A tyrosine on one of the target's helices offered a binder two things at once: an aromatic face to lean on and a hydroxyl to hydrogen-bond with. It belonged to a DUF6017 domain-containing protein from Faecalibacterium, and facing it was a helical minibinder of 90 residues. The structures and binding effects I describe, however plausible, were computed and never measured.

Here is the target: MEAQVREEFRERLEIDTLAQRDDPDKLEELLDNIVEMYCCPRQTQYVGKQPQTTKAIRLRLDKLTSQHVEYIFDVMSNTTQPIKNIMAYLRTTILNAPTTMEHYYQAQGNWLTAQSRKK

And here is the starting binder: SLMELFRQLEDAFERFKNRSDDDEEANRLLQEMYELTLELLSAMPGQPPIFFQLDHAIFALMADPDDEDAAEAFAEQLAKLEAAVEEAEN

The predicted pose of the binder on its target:
């Protein structure tokens, strides 16, 4: 089960392609966290102090794309404060990436759409 | 108005800082802060660096609400955002 889930996310997120230009160790760490959350045997799990159902977590993780992985790395590289609980922070960032990135794209997308029309 | 949204975010952060020991209250307030931050981002698309740092601080606080360094980082970015909102309305 975990091996199948890991392979499925490796393909879906294009991990091997991203490893050509991003840190492969960090990509494997990200994949480890995704698989651990997805395959958790408990009905409810904690991300930091926040309880979430494993079902809800799986729904969020199923939205992830390779673009979200690139966004996650961009977000984490731009932080300027020390992170006390780095694992919970990473998992929180992963779970919120589709929502956060959608808002960033909407703001940027209006600009990019205007630029495309100039062509 | 942008200032109204900013004051709502500022108020949510004050309520977060003055919260009880209730984990559900902390989680609710952090979610409110996150949603207000996203609304402000949508209204102010020219300030992505401030919003990256606000989001990072919120995610760090979601990971550990007692992370005082993350709370200080959030407060620092709020001050920068206030200046940006004031400039945008002037």
């Amino acid at each position: 089960m975990e091996a199948q889930v890991r392979e499925e996310f490796r393909e879906r997120l294009e991990i091997d392609t991203l490893a050509q230009r991003d840190d492969p160790d960090k990509l494997e760490e990200l994949l480890d966290n995704i698989v651990e959350m997805y395959c958790c045997p408990r009905q409810t799990q904690y991300v930091g102090k926040q309880p979430q159902t494993t079902k809800a977590i799986r729904l969020r993780l199923d939205k992830l794309t390779s673009q979200h992985v690139e966004y996650i790395f961009d977000v984490m590289s731009n932080t300027t404060q020390p992170i006390k609980n780095i694992m919970a922070y990473l998992r929180t960032t992963i779970l919120n990436a589709p929502t956060t990135m959608e808002h960033y794209y909407q703001a940027q997308g209006n600009w990019l759409t205007a630029q495309s029309r100039k062509k | 108005s942008l200032m109204e949204l900013f004051r709502q975010l500022e108020d949510a952060f004050e309520r977060f800082k003055n919260r009880s020991d209730d984990d559900e209250e902390a989680n609710r307030l952090l979610q409110e802060m996150y949603e207000l931050t996203l609304e402000l981002l949508s209204a102010m698309p020219g300030q992505p660096p401030i919003f990256f740092q606000l989001d990072h601080a919120i995610f760090a606080l979601m990971a550990d609400p007692d992370d005082e360094d993350a709370a200080e980082a959030f407060a620092e970015q709020l001050a920068k955002l206030e200046a940006a909102v004031e400039e945008a309305e002037n």

That tyrosine was the target's Tyr89, and around it gathered His56, Phe59 and Ala63 from the binder's third helix. The binder's second helix laid Tyr34, Leu38 and Leu41 along the target from Asn96 to Tyr104, while a binder loop reached target Lys49 and Lys84. This was the first working design, meaning the best so far, on which a candidate was built and against which it was judged.

When the binder was edited by Asn27Asp + Asp55Ser + Phe59Trp, it was predicted to bind less strongly. Binder Asn27 had touched target Gln50, Asp55 had hydrogen-bonded to target Tyr104, and Phe59 had rested on target Tyr89, Thr92 and Asn96. Tryptophan may have been too bulky there, but this candidate could not be placed reliably, and any of the changes could have been responsible.

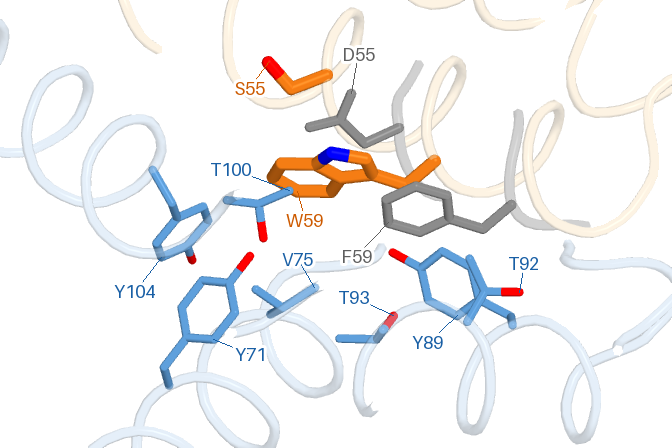
Phe59Trp and Asp55Ser near target Tyr89, Thr92 and Tyr104, with old side chains in gray, new ones in orange and target residues in blue. Throughout, dashed lines are the polar contacts of just the one model drawn; the text follows the consensus of the predictions, so the two can differ.

Introduced into the working design, Leu41His + Phe59Asn + Ala60Arg produced essentially no net change in predicted binding. The binder's His41 stayed against target Tyr104 and traded target His103 for Ala107. Its Asn59 hydrogen-bonded to target Asn96, and its Arg60 leaned on target Tyr89. Other contacts came and went, so gains and losses may have cancelled. The changes were not kept.

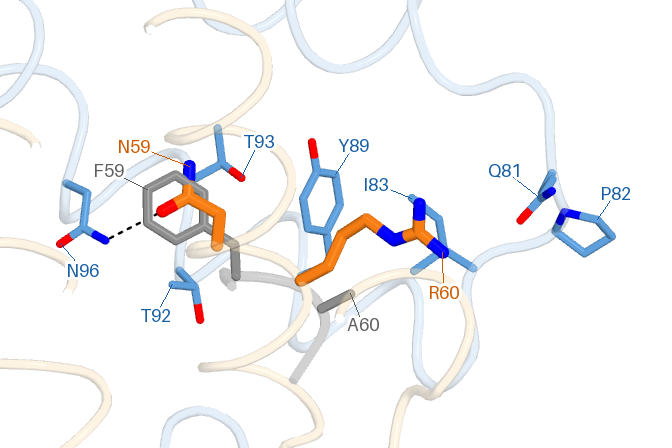
Phe59Asn and Ala60Arg beside target Ile83, Tyr89, Thr92 and Asn96.

Phe52Leu, in the third helix, made modelled binding no different to speak of, and was set aside. The phenylalanine had lain against target Val75. Leucine settled against target Tyr104 instead, preserving a backbone hydrogen bond to that residue. So you can see that an aromatic ring was apparently dispensable here, at least when another hydrophobic side chain replaced it.

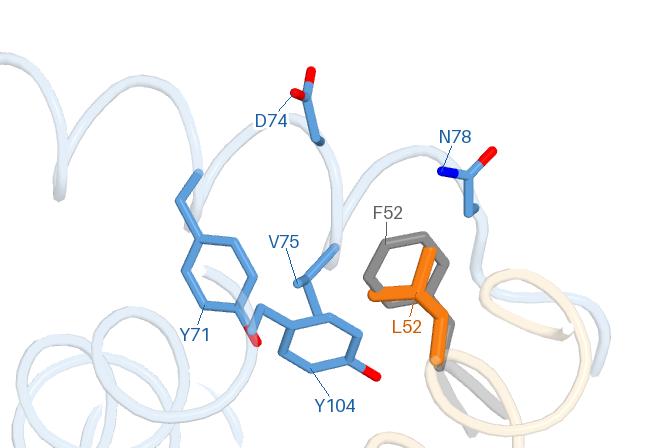
Phe52Leu among target Tyr71, Val75, Asn78 and Tyr104.

When Phe52Leu + Gln53Thr + Ala63Thr was applied, predicted binding went down. Binder Gln53 had only grazed the target, whereas Ala63 had sat against target Ala88 and Tyr89. No dependable arrangement emerged for the candidate. Since the leucine alone had been tolerated, suspicion fell on the threonines, whose branching near the backbone suits helices poorly and might have crowded position 63.

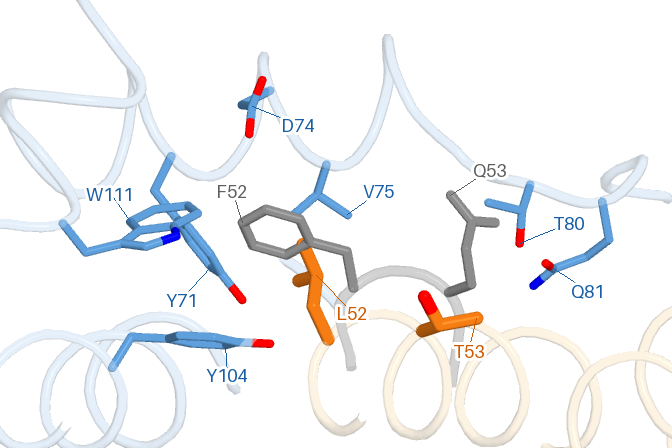
Phe52Leu and Gln53Thr with target Val75, Thr80, Gln81 and Tyr104.

Leu38Lys likely disfavored complex formation, according to the prediction. This second-helix leucine had rested against the ring of target His103, and with lysine the binder found no convincing position. Here a single change carried the blame. My reading is that a charge was poorly accommodated where a nonpolar side chain had covered the target's helix.

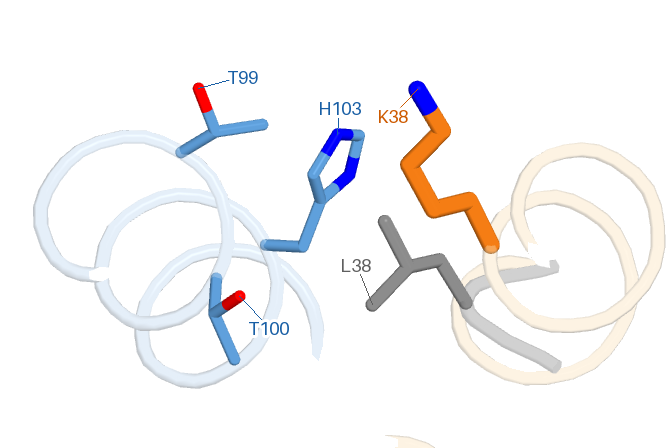
Leu38Lys opposite target Thr99, Thr100 and His103.

Edited by Phe52Asp + Gln53Arg + Phe59Met, all in the third helix, the binder was expected to hold the target less strongly. The changes removed the rings that had met target Val75 and Tyr89, and the new contacts were too uncertain to read. Putting a carboxylate beside a valine was plausibly costly, though the candidate did not isolate that effect.

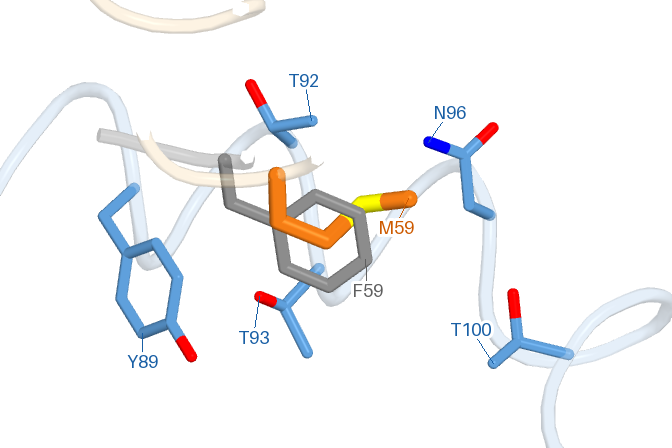
Phe59Met near target Tyr89, Thr92, Thr93 and Asn96.

Placed in the working design, Phe51Trp produced no appreciable shift in computed binding, and was not retained. Binder Phe51 had made a backbone hydrogen bond to target Tyr104, while the tryptophan made no lasting contact. The bonds from binder Phe52 and Asp55 to that same tyrosine disappeared too, which suggested that hydrogen bonding to it contributed little.

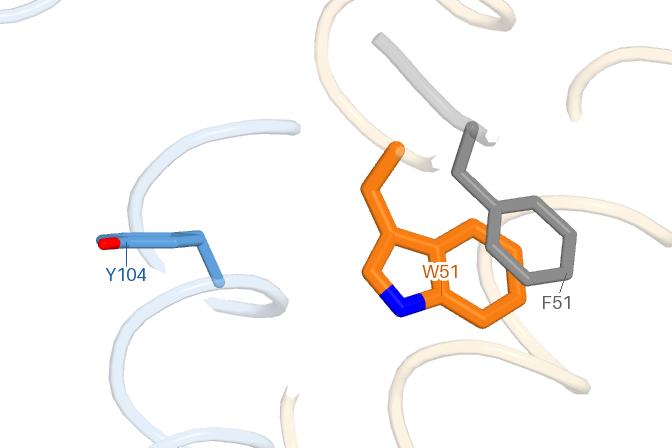
Phe51Trp next to target Tyr104.

Asn27Glu + Leu38Ala + Leu41Glu made predicted binding much weaker. In the binder's second helix, Asn27 had met target Gln50, and the leucines had covered target His103 and Tyr104. Shrinking one leucine and charging the other probably stripped away that nonpolar cover, although there was no trustworthy structure in which to check.

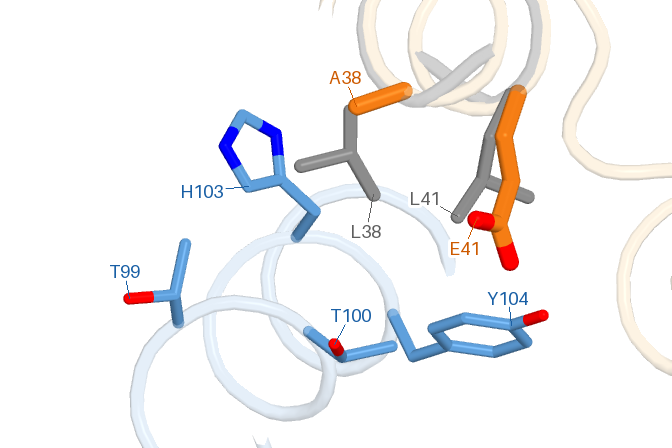
Leu41Glu and Leu38Ala, overlaid on the working design's pose, by target Thr100, His103 and Tyr104.

With Tyr34Met + Gln53Phe + Asp64Asn applied, modelled binding stayed about flat. Yet the binder sat differently. Its Tyr34 had engaged target Asn96 and Thr100, whereas Met34 merely brushed the target's Ala56 and Arg60. Binder Phe53 now met target His103, and Asn64, being uncharged, gave up the salt bridge to target Lys84. A similar outcome thus concealed a different interface, and the starting binder remained the working design.

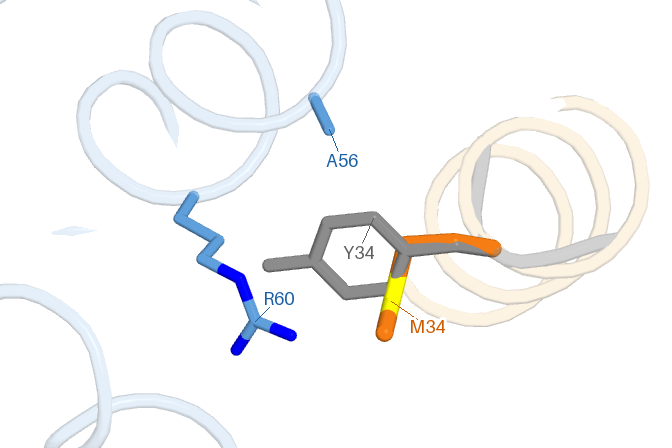
Tyr34Met near target Ala56 and Arg60, with the old binder laid onto the candidate's pose.

Asp23Gln + Phe59Glu + Asp66Glu likely disfavored complex formation, and by a large predicted margin. Both binder aspartates had been at the fringe, scarcely reaching target Lys49, while Phe59 had been central. A negative charge partly buried against target Tyr89 was therefore the natural suspect, but the candidate's placement was unresolved, so that remained an inference.

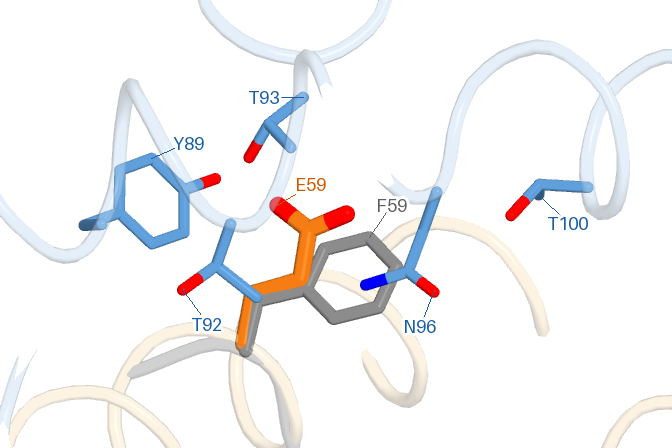
Phe59Glu, overlaid on the working design's pose, among target Tyr89, Thr92, Thr93 and Asn96.

Once edited by Phe59Asn + Pro65Tyr + Asp69Glu, the binder was predicted to bind more strongly, and this candidate became the working design. Its Asn59 kept contact with target Tyr89 and Thr92 while hydrogen-bonding to target Thr93 and Asn96, as a small amide can on a polar surface. In the binder's loop, Tyr65 took over the proline's contact with target Lys49, and in its fourth helix Glu69 stayed peripheral. Binder Asp55 also switched its hydrogen bond from target Tyr104 to Tyr71. Remember, though, that Asn59 had appeared earlier in different company with no gain, so the credit belonged to the combination.

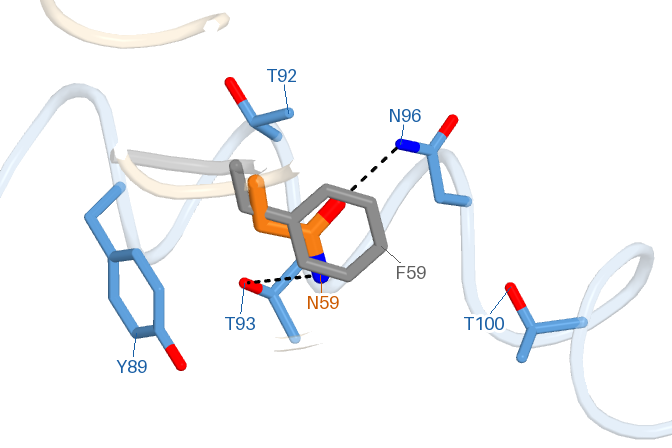
Phe59Asn facing target Tyr89, Thr92, Thr93 and Asn96.

Introduced into this new working design, Asn27Asp + Asp55Leu + Tyr65Trp produced a loss in computed binding. Binder Asp27 still touched target Gln50 but lacked the asparagine's hydrogen bond. Leu55 could not bond to target Tyr71 and hardly reached the target at all, while Trp65 stayed against target Lys49. The missing polar contacts seemed the likeliest explanation.

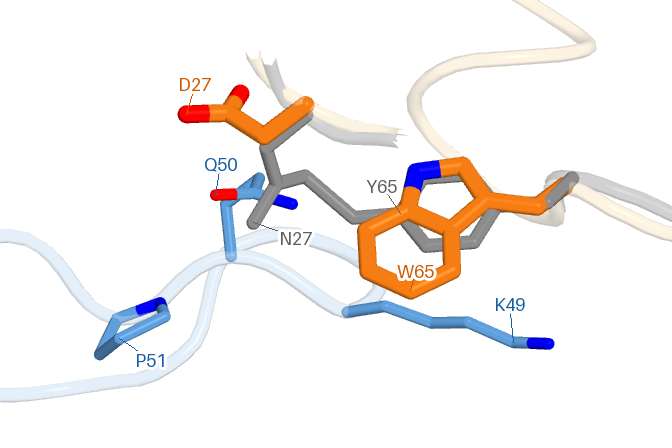
Asn27Asp and Tyr65Trp beside target Lys49, Gln50 and Pro51.

Tyr34Gln + Leu41Ile + Asp64Tyr made expected binding far weaker, leaving no credible docked arrangement. Binder Tyr34 had lain on target Asn96 and hydrogen-bonded to its backbone and to target Thr100, a role glutamine might not have filled. Isoleucine could also have fitted target His103 and Tyr104 less well than leucine. Binder Asp64 by then only skimmed target Lys84, but I could not separate the three effects.

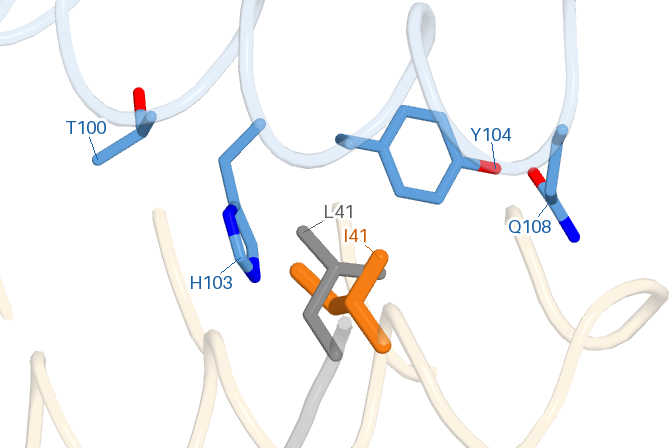
Leu41Ile against target Thr100, His103, Tyr104 and Gln108.

When Phe52Leu + Asp64Pro + Asp67Gln was applied, predicted binding went down sharply, and the binder's position became uncertain. Its Phe52 had been touching target Tyr71 and Tyr104, but leucine there had been tolerated in the starting design. That pointed tentatively to the loop, where proline would restrict the backbone and losing both aspartates removed negative charge near target Lys84.

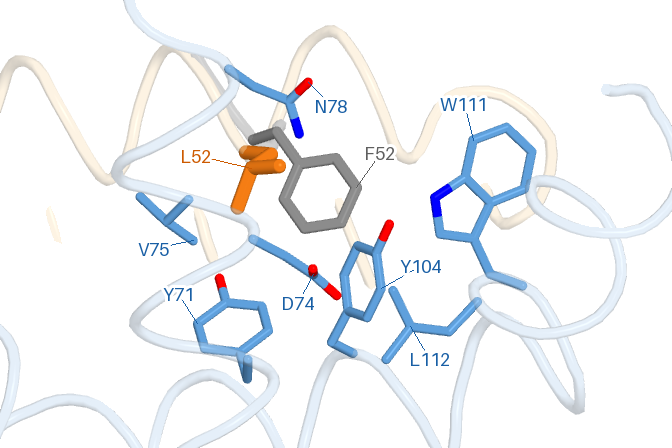
Phe52Leu, overlaid on the working design's pose, with target Tyr71, Val75, Tyr104 and Trp111.

Pro48Ser + Ala60Leu + Glu82Arg likely favored complex formation, by the computed comparison, and all three were carried forward. Binder Ala60 had reached only target Tyr89, whereas the longer leucine also met target Ile83, plausibly extending a hydrophobic patch. Binder Ser48 largely let go of target Tyr104, and Arg82 had no stable partner on the target, so contacts did not explain any benefit from either. Elsewhere, binder His56 gained a hydrogen bond to the backbone of target Gln81, and Asp67 a salt bridge to target Lys84, although Asn59 lost its bond to target Thr93.

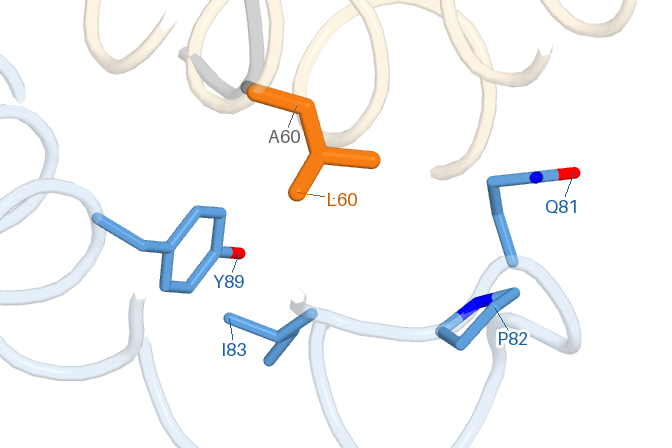
Ala60Leu near target Gln81, Pro82, Ile83 and Tyr89.

Edited by Phe52Met alone, the binder was predicted to bind more strongly, and the change was kept. The ring had touched target Tyr71, Val75 and Tyr104, while methionine lay against target Val75 and Asn78. Binder Leu38 also picked up target Thr99, and Ser42 a backbone hydrogen bond to target Asn110. Perhaps a flexible, unbranched side chain let the helices settle in a way that phenylalanine did not, nor leucine in the earlier backgrounds.

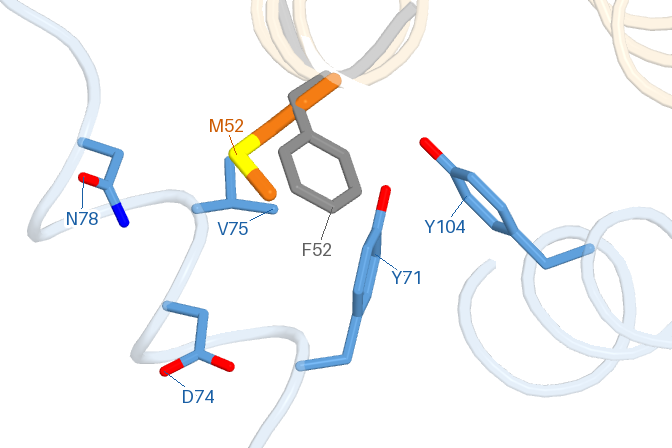
Phe52Met among target Tyr71, Val75, Asn78 and Tyr104.

That candidate was the best overall, with a confidently modelled interface and far better predicted binding than the start. It carried Pro48Ser + Phe52Met + Phe59Asn + Ala60Leu + Pro65Tyr + Asp69Glu + Glu82Arg.

Here is its sequence: SLMELFRQLEDAFERFKNRSDDDEEANRLLQEMYELTLELLSAMPGQSPIFMQLDHAINLLMADYDDEEAAEAFAEQLAKLRAAVEEAEN

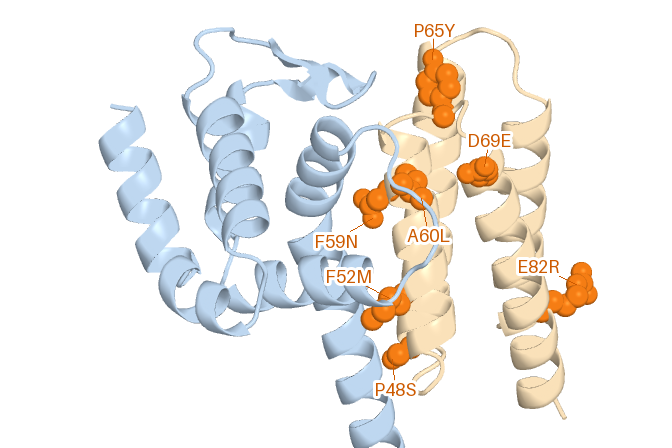
The whole final complex, with the target in pale blue, the binder in pale orange and side chains that differ from the start as orange spheres.

So what did this target want? On the binder's third helix, the predictions favored a flexible hydrophobic methionine at 52 against target Val75, the only gain traced to a single change. Within combinations, they favored a small neutral amide at 59, bonding to target Asn96, and leucine at 60, spanning target Ile83 and Tyr89. They retained Asp55 as a partner for target Tyr71. Binder His56, never varied, sat at the centre, hydrogen-bonding to target Thr79, Gln81 and Tyr89.

On the second helix, the predictions favored keeping Asn27, Tyr34 and the leucines at 38 and 41, and in the loop, an acidic residue at 67 facing target Lys84. The clearest thing to avoid was lysine at 38. Less certainly, because the changes came in groups, they disfavored acids at 41, 52 or 59, replacement of Asp55, threonines at 53 and 63, and proline at 64.